The target is a YraN family protein from Eubacteriales: MSGRRAAERGRWGEEQVERELQRRGYTIRARRCRSRYGEIDLIAENEAFLAFVEVKFRSSCAYGSGLEAVDARKQCRLRQTAELYLSANPAEKQPRFDVAEVCPAEEAGRVTITYIENAF

The starting nanobody, numbered sequentially like the target: QVQLQESGGGLVQAGGSLRLSCAASGYSISGFNKAWYRQAPGKEREFVAAIIESGDTIYADSVKGRFTISRDNAKNTVYLQMNSLKPEDTAVYYCAAFRLSGSGLNFYWGQGTQVTVSS

In silico complex, binder last:
Amino acid sequence: MSGRRAAERGRWGEEQVERELQRRGYTIRARRCRSRYGEIDLIAENEAFLAFVEVKFRSSCAYGSGLEAVDARKQCRLRQTAELYLSANPAEKQPRFDVAEVCPAEEAGRVTITYIENAF
Amino acid sequence: QVQLQESGGGLVQAGGSLRLSCAASGYSISGFNKAWYRQAPGKEREFVAAIIESGDTIYADSVKGRFTISRDNAKNTVYLQMNSLKPEDTAVYYCAAFRLSGSGLNFYWGQGTQVTVSS
């Protein structure tokens, strides 16, 4: 993980979260969904939920800081973007806002993902 | 319960205009996002336009510059002004209202109104 540029690390981290969601039975519906209000990193669904996922890349998970809240302004922008998505893509499934925190593992080239459902 | 009723559909020649209305009853939808969708025979329902609670609008690319969504919160009504109509706009048009709450999502759908554009 170390040695990648921040942009490449961010994209790579999002790809790892996509794989983890797919292993958990989710289908990826959108990536980097943008609106005038903000951007949702991933949108995924399973049989019950439509998840709007914020991916956070951390240098370390050692201190439990991976549970840092998305700040209130960011939450608002993410909700507004989700409403625009739902206008264009009506859904019957329950919406949920999740956070996936991506941390480097001890083994090079691997990550630890902490996935938090209903983060906000 | 919100009940939605569309009106204003009909037969119109290509290049013409129609104004669709969607009146809500039961609850005020002023705090709701509102949208129009359409379904042509043999096709899936597709997005046309939305006006979100803030008043901001979005449009499908196929209708930008020709269609205008608007609302009148005092009349509990949402509108779709359709100009420069094309035969490809022929469909049943549905209005919807929805709100994303902390615990769920409710979509309320109208019954639809037919728009037929002849060439």
């Amino acid at each position: 993980m170390s040695g990648r540029r921040a942009a490449e690390r961010g994209r790579w981290g999002e790809e790892q979260v996509e794989r983890e969601l797919q292993r958990r039975g989710y289908t990826i519906r959108a990536r980097r969904c943008r609106s005038r209000y903000g951007e949702i990193d991933l949108i995924a669904e399973n049989e019950a939920f439509l998840a709007f996922v914020e991916v956070k890349f951390r240098s370390s998970c050692a201190y439990g800081s991976g549970l840092e809240a998305v700040d209130a302004r960011k939450q608002c922008r993410l909700r507004q973007t989700a409403e625009l998505y739902l206008s264009a893509n009506p859904a019957e499934k329950q919406p949920r806002f999740d956070v996936a925190e991506v941390c480097p593992a001890e083994e090079a080239g691997r990550v630890t993902i902490t996935y938090i459902e209903n983060a906000f | 319960q919100v009940q939605l009723q569309e009106s204003g559909g009909g037969l119109v020649q290509a290049g013409g205009s129609l104004r669709l209305s969607c009146a809500a009853s039961g609850y005020s939808i002023s705090g709701f996002n509102k949208a129009w969708y359409r379904q042509a025979p043999g096709k899936e329902r597709e997005f046309v336009a939305a006006i979100i609670e803030s008043g901001d609008t979005i449009y499908a690319d196929s209708v930008k510059g020709r269609f205008t969504i608007s609302r009148d919160n005092a009349k509990n009504t949402v509108y779709l002004q359709m100009n420069s109509l094309k035969p490809e706009d022929t469909a049943v048009y549905y209005c919807a209202a929805f709100r994303l709450s902390g615990s769920g999502l409710n979509f309320y759908w109208g019954q639809g109104t037919q728009v037929t554009v002849s060439s």

Every structure and binding outcome here comes from a computed prediction, and none has been measured.

What happens when the binder's CDR2 receives p.Ile52Leu/p.Ser54Asn?

Prediction: Computed binding goes up, and this variant becomes the parent for the next step. Leu52 lies against target Tyr37 and Leu84 as isoleucine did, and Asn54 takes over serine's hydrogen bond to that tyrosine. With the partners unchanged, the contacts do not explain the gain.

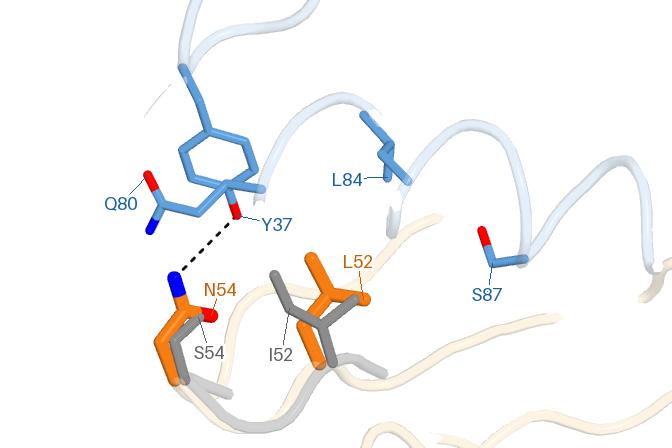
The p.Ile52Leu/p.Ser54Asn edits, with old side chains gray, new ones orange, and target Tyr37, Gln80, Leu84 and Ser87 blue. In every panel, a dashed line is a polar contact in that particular model; the text counts only contacts that most of the models share.

How does the binder respond to p.Asp56Met/p.Leu100Lys?

Prediction: Predicted affinity decreases sharply, so the parent stays. In the parent, CDR2 Asp56 forms a salt bridge with target Arg36 and a hydrogen bond with target Tyr37, while CDR3 Leu100 rests against target Glu83, Pro95 and Phe97. The variant cannot be placed reliably. Removing a charge pair and putting lysine among largely nonpolar neighbors could both hurt.

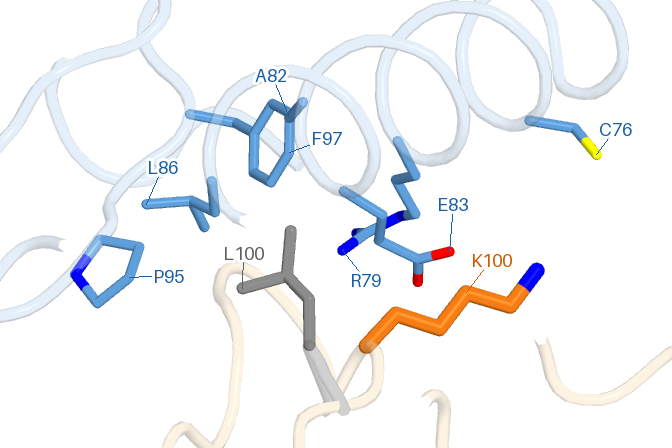
The p.Leu100Lys edit near target Glu83, Leu86, Pro95 and Phe97.

What follows from p.Ile58Ala/p.Asn106Lys, in CDR2 and CDR3?

Prediction: The pair is predicted to stabilize the complex and is carried forward. Ala58 only grazes target Leu84, where isoleucine packed, and binder position 106 has no lasting contact in either form. Elsewhere, binder Asp56 gains packing with target Tyr37, and binder Phe107 with target Leu86, while backbone hydrogen bonds to target Glu83 and Gln94 disappear. The benefit may come indirectly, from the interface resettling.

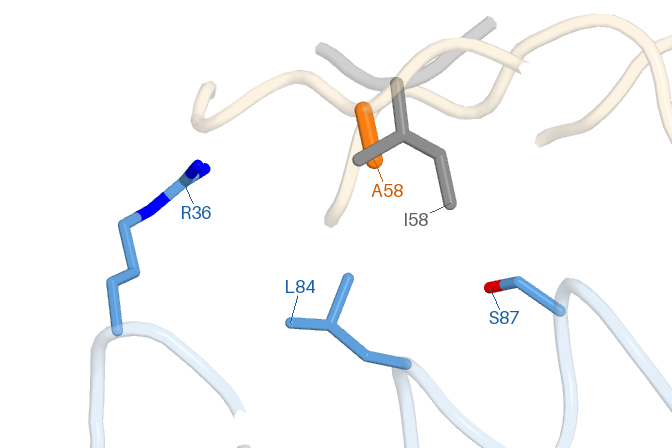
The p.Ile58Ala edit beside target Arg36, Leu84 and Ser87.

What does p.Asn54Gly/p.Leu105Ile do?

Prediction: It is predicted to be neutral and is not kept. Gly54 gives up faint contacts with target Tyr37 and Gln80. In CDR3, Ile105 holds on to target Leu86 and Pro95, trading packing against Ala91 for a backbone hydrogen bond with Lys93. Small gains and losses may cancel.

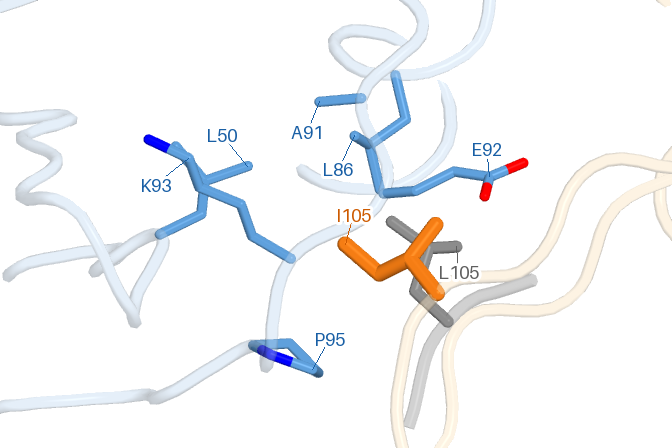
The p.Leu105Ile edit among target Leu86, Ala91, Lys93 and Pro95.

How does p.Asp56Lys/p.Gly104Leu compare with the parent?

Prediction: Computed binding goes down, and the edits are dropped. Lys56 still touches target Tyr37 but loses aspartate's hydrogen bond to it and the contact with target Arg36, plausibly because the positive charges repel. In CDR3, Leu104 merely brushes target Gln94, as glycine did.

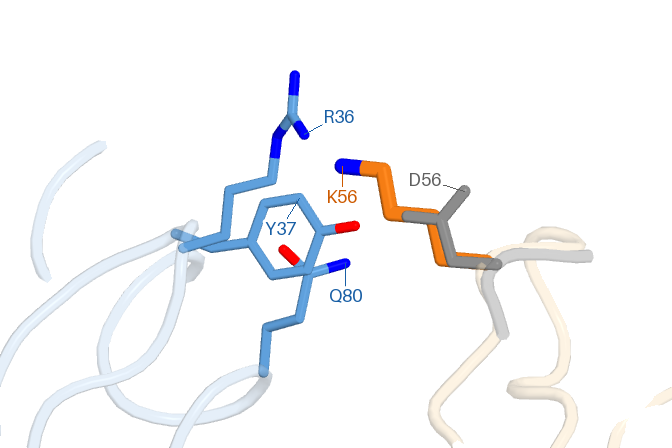
The p.Asp56Lys edit with target Arg36, Tyr37 and Gln80.

What is the effect of p.Ala50Gln/p.Leu105Tyr?

Prediction: The predicted effect is strongly negative, and the parent stands. CDR2 Gln50 hydrogen-bonds to target Ser87, which alanine hardly reached, and Tyr105 keeps leucine's partners while bonding to the backbone of target Ala91. However, binder Phe47, Asp56 and Phe98 lose packing against target Ala88, Tyr37 and Leu86, respectively. The added bulk may spoil the surrounding fit.

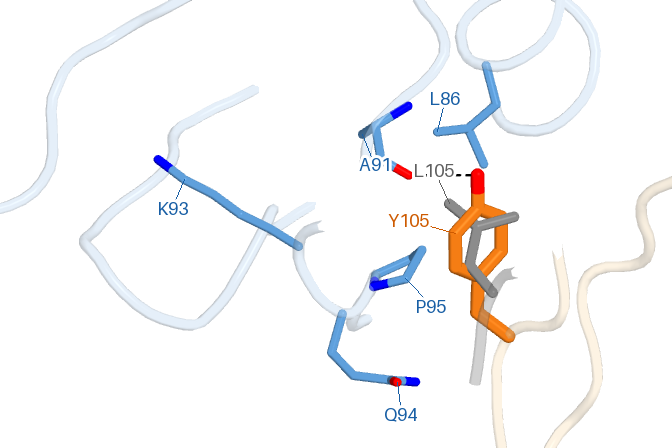
The p.Leu105Tyr edit near target Leu86, Ala91 and Pro95.

What comes of p.Asp56Glu/p.Phe98Met?

Prediction: This step is predicted to be highly deleterious and is discarded. No dependable binding geometry emerges. Glutamate keeps the charge but may be too long for aspartate's place beside target Arg36 and Tyr37, while methionine removes the CDR3 ring that lay on target Leu86 and Ser87.

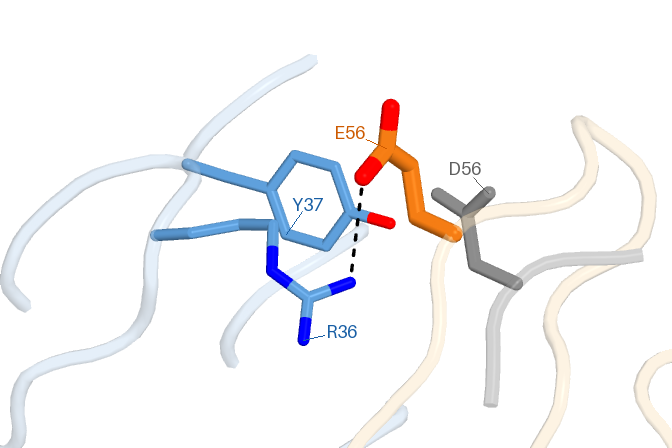
The p.Asp56Glu edit beside target Arg36 and Tyr37.

How does the design fare with p.Leu52Trp/p.Phe98Ile?

Prediction: Computed binding goes far down, leaving the parent in place. The variant's position is uncertain. Tryptophan may overfill leucine's space against target Tyr37 and Leu84, and branched isoleucine may cover target Leu86 and Ser87 less well than a flat ring.

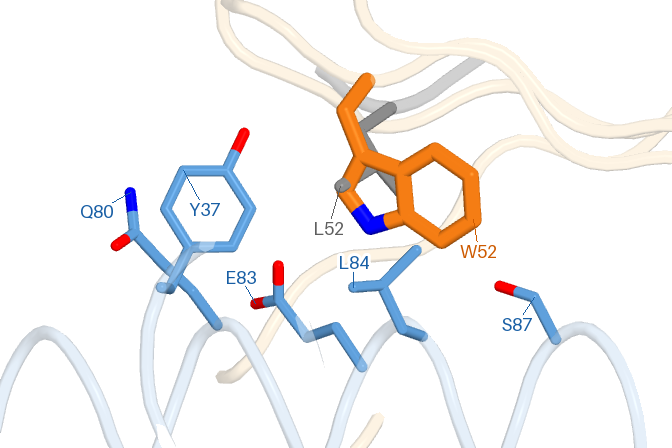
The p.Leu52Trp edit among target Tyr37, Glu83 and Leu84.

What if CDR3 carries p.Leu100Asp/p.Phe107Leu?

Prediction: The pair is predicted to destabilize the complex greatly and is rejected. The model finds no convincing arrangement. Aspartate would bring a negative charge to leucine's site by target Leu86, Pro95, Phe97 and the acidic Glu83. Leu107 also offers less surface than the ring that covered target Leu86, Pro90 and Ala91.

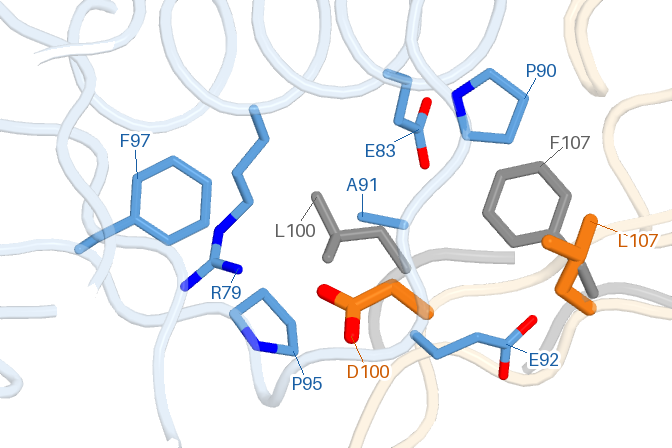
The p.Leu100Asp/p.Phe107Leu variant overlaid on the parent's pose, with target Glu83, Pro90, Ala91, Pro95 and Phe97.

Where does p.Asn33Ser/p.Ala58Asp lead?

Prediction: Predicted affinity is essentially unchanged, so the parent remains. CDR1 Ser33 skims target Glu83, as asparagine did. Asp58 packs more fully on target Leu84 and adds a salt bridge to target Arg36, but binder Glu53 now lies close to target Glu83, and their repulsion may offset that gain.

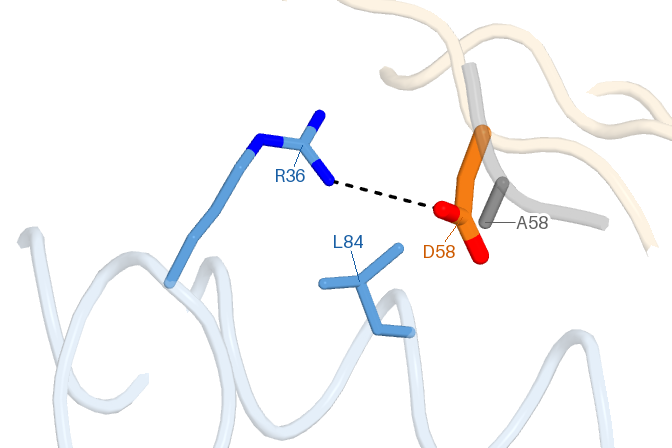
The p.Ala58Asp edit with target Arg36 and Leu84.

What results from p.Asn33His/p.Phe107Lys?

Prediction: Computed binding drops steeply, and neither edit survives. The variant has no trustworthy pose. Binder Asn33 had only a glancing contact with target Glu83, whereas Phe107 covered target Leu86, Pro90 and Ala91. Replacing that ring with a charge is the likelier cause, although histidine may contribute.

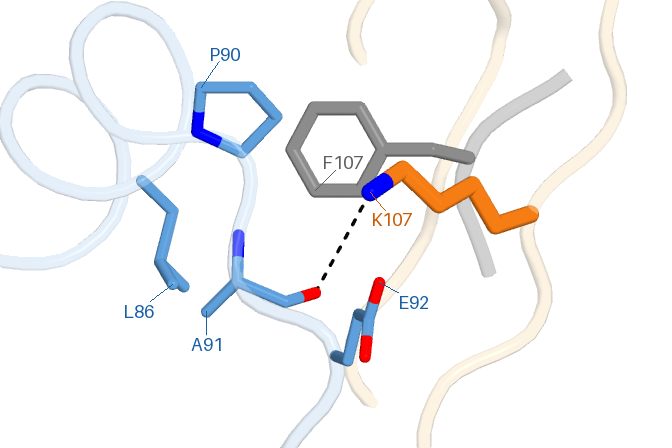
The p.Phe107Lys edit near target Leu86, Pro90, Ala91 and Glu92.

How does p.Gly104Thr/p.Phe107Met affect the complex?

Prediction: The predicted effect is negative, and the parent is retained. Of phenylalanine's partners, Met107 keeps only target Pro90, while Thr104 loses glycine's light touch on target Gln94 and Pro95. Binder Leu100 and Leu105 also leave target Leu86. Hydrogen bonds gained elsewhere apparently cannot replace this nonpolar packing.

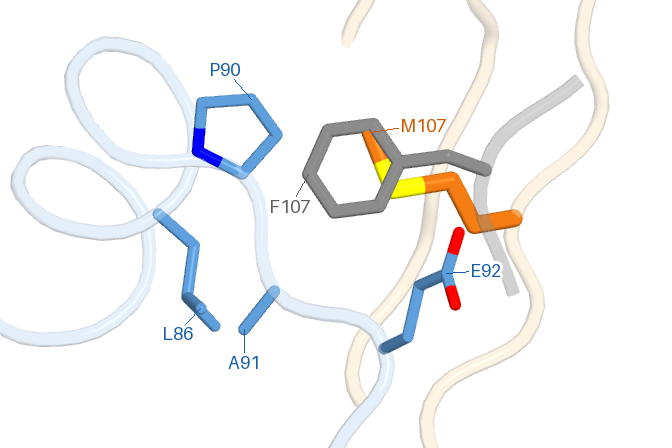
The p.Phe107Met edit beside target Leu86, Pro90 and Ala91.

What happens with p.Ala58Asp/p.Arg99Phe?

Prediction: Predicted affinity decreases greatly, and the pair is set aside. The complex cannot be modelled with confidence, although Ala58 only grazed target Leu84 and CDR3 Arg99 had no stable partner on the target. Since Asp58 was tolerated alongside Ser33, suspicion falls on Phe99. It might alter the loop's shape, but the contacts give no explanation.

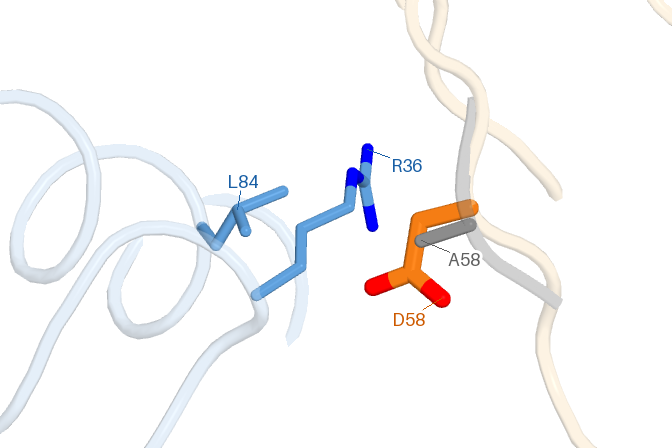
The p.Ala58Asp edit next to target Arg36 and Leu84.

What does p.Asn54Trp/p.Phe107Trp bring?

Prediction: The pair is predicted to be beneficial, and the variant becomes the parent. Where asparagine made only marginal contact, Trp54 lies against target Tyr37, Gln80 and Glu83 and hydrogen-bonds to the tyrosine. Trp107 stays on target Pro90, exchanging packing with Leu86 and Ala91 for a hydrogen bond to the Ala91 backbone. A broad ring with a hydrogen-bond donor may suit both sites, though the two contributions cannot be separated.

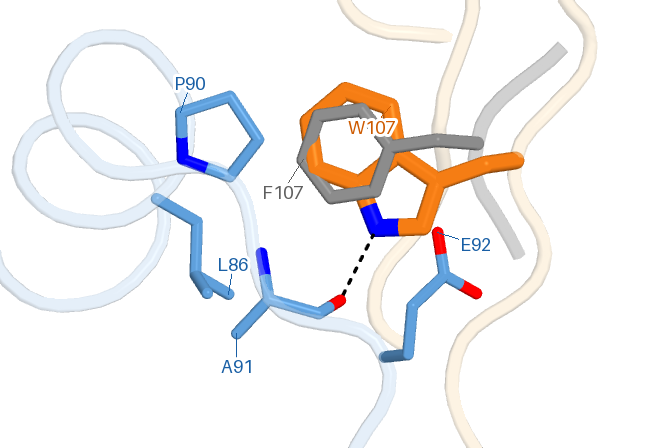
The p.Phe107Trp edit with target Leu86, Pro90 and Ala91.

How does the binder take p.Phe98Asn/p.Leu100Trp?

Prediction: Computed binding falls a long way, so the edits are abandoned. No reliable pose is found. Asparagine removes the aromatic cover from target Leu86 and Ser87, and tryptophan may be too large for leucine's place among target Glu83, Leu86, Pro95 and Phe97.

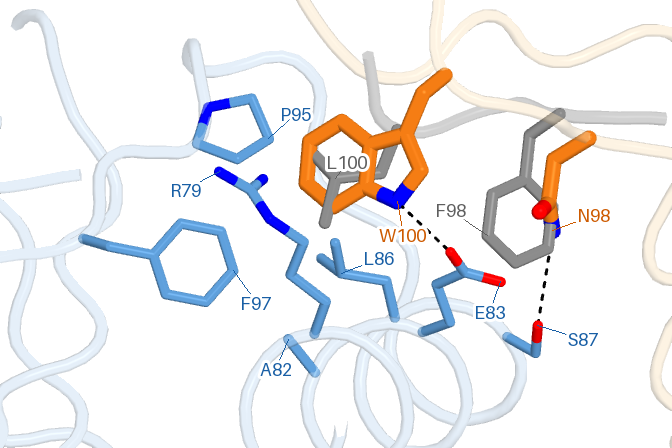
The p.Phe98Asn/p.Leu100Trp edits near target Glu83, Leu86, Ser87, Pro95 and Phe97.

What changes with p.Asn33Tyr/p.Leu105Phe?

Prediction: The predicted effect is about neutral, and the parent holds. Tyr33 replaces a hydrogen bond to target Glu83 with packing on Glu83 and Ser87 and a bond to Ser87. Phe105 keeps target Pro95 but shifts from Leu86 to Gln94. Losses elsewhere, including the salt bridge from binder Asp56 to target Arg36, may balance the new contacts.

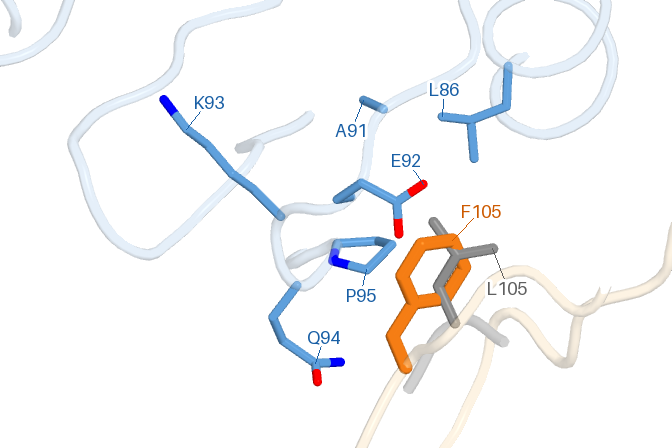
The p.Leu105Phe edit among target Leu86, Gln94 and Pro95.

What if CDR2 carries p.Leu52Thr/p.Thr57Ile?

Prediction: These edits are predicted to destabilize the complex severely and are not adopted. Thr52 touches target Leu84 instead of target Tyr37, and binder position 57 loses its backbone hydrogen bond to target Arg36. Binder Trp54 also loses its bond to that tyrosine, and framework contacts with target Ser87 and Pro90 thin out, suggesting a disturbance that spreads beyond CDR2.

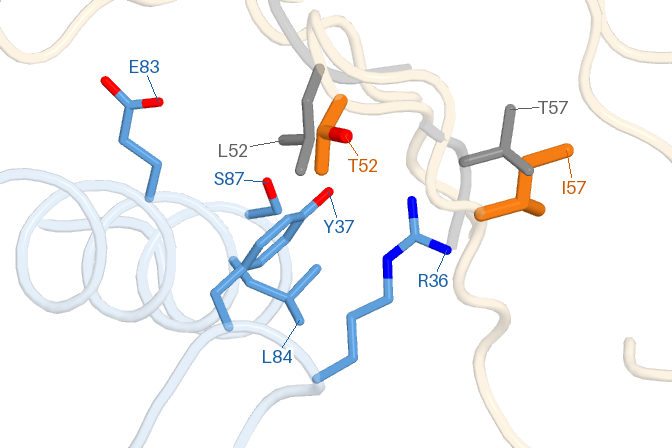
The p.Leu52Thr/p.Thr57Ile edits beside target Arg36, Tyr37 and Leu84.

How does p.Ser103Asn/p.Trp107Val turn out?

Prediction: Predicted affinity decreases markedly, and the parent is kept. Binder position 103 skims target Gln94 with either side chain. Val107 loses tryptophan's hold on target Pro90 and Ala91 and scarcely reaches Glu92, so its small size is the more probable cause.

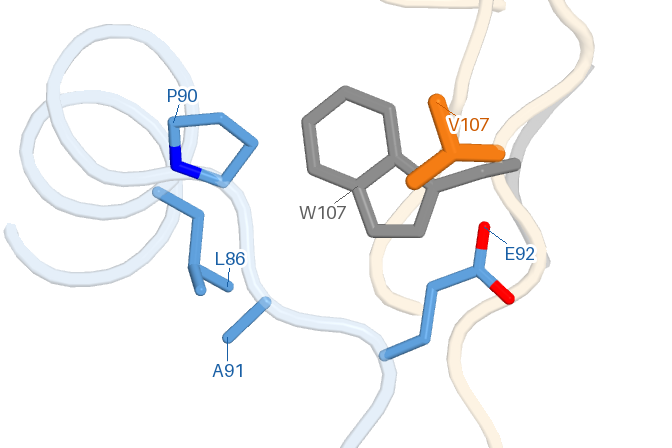
The p.Trp107Val edit near target Pro90, Ala91 and Glu92.

What is the outcome of p.Leu52Val/p.Leu100Tyr?

Prediction: The step is predicted to be strongly deleterious and is not carried forward. The variant's placement is unresolved. Valine may fall short of target Tyr37, which Leu52 reached, and tyrosine may crowd the site that Leu100 filled by target Leu86, Pro95 and Phe97.

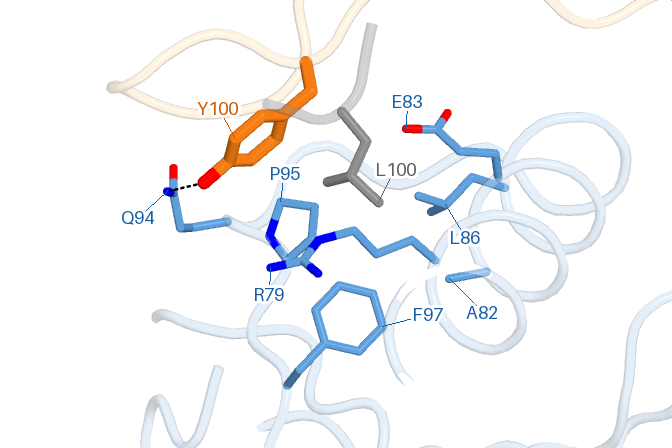
The p.Leu100Tyr edit among target Glu83, Leu86, Pro95 and Phe97.

The best design overall carries p.Ile52Leu/p.Ser54Trp/p.Ile58Ala/p.Asn106Lys/p.Phe107Trp. Its interface is confidently modelled, and its computed binding is far above that of the starting nanobody.

Its sequence is: QVQLQESGGGLVQAGGSLRLSCAASGYSISGFNKAWYRQAPGKEREFVAAILEWGDTAYADSVKGRFTISRDNAKNTVYLQMNSLKPEDTAVYYCAAFRLSGSGLKWYWGQGTQVTVSS

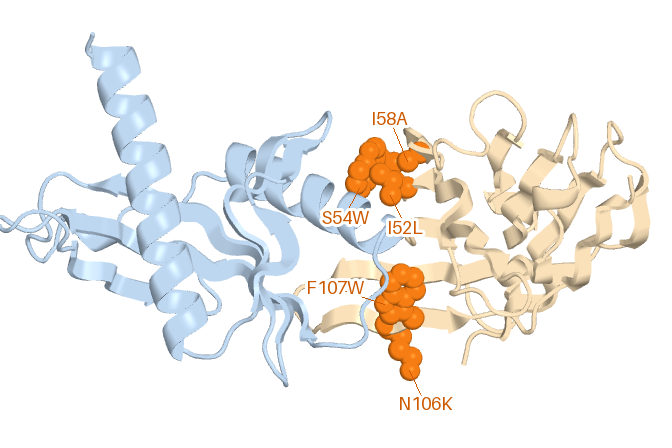
The whole final complex, with the target pale blue, the binder pale orange and side chains that differ from the start as orange spheres.

Because the edits came in pairs, preferences at single positions are inferences. The predictions favor a binder that covers target Leu86, Ser87, Pro95 and Phe97 with closely fitting nonpolar side chains, especially Phe98 and Leu100. Binder position 105 is more permissive, accepting leucine, isoleucine or phenylalanine. Position 107 is best served by a large aromatic ring on target Pro90, with framework Tyr37, Phe47 and Trp109 supporting the stretch from target Ser87 to Pro90.

Toward target Arg36 and Tyr37, the predictions favor a CDR2 with Leu52, Trp54 and the short, acidic Asp56, while binder positions 33 and 58 allow some variety. They argue against charge or extra bulk at binder position 100, nonaromatic residues at 98 or 107, and replacing Leu52, Asp56 or probably Arg99. They also disfavor hydrogen bonds won at the expense of the surrounding packing.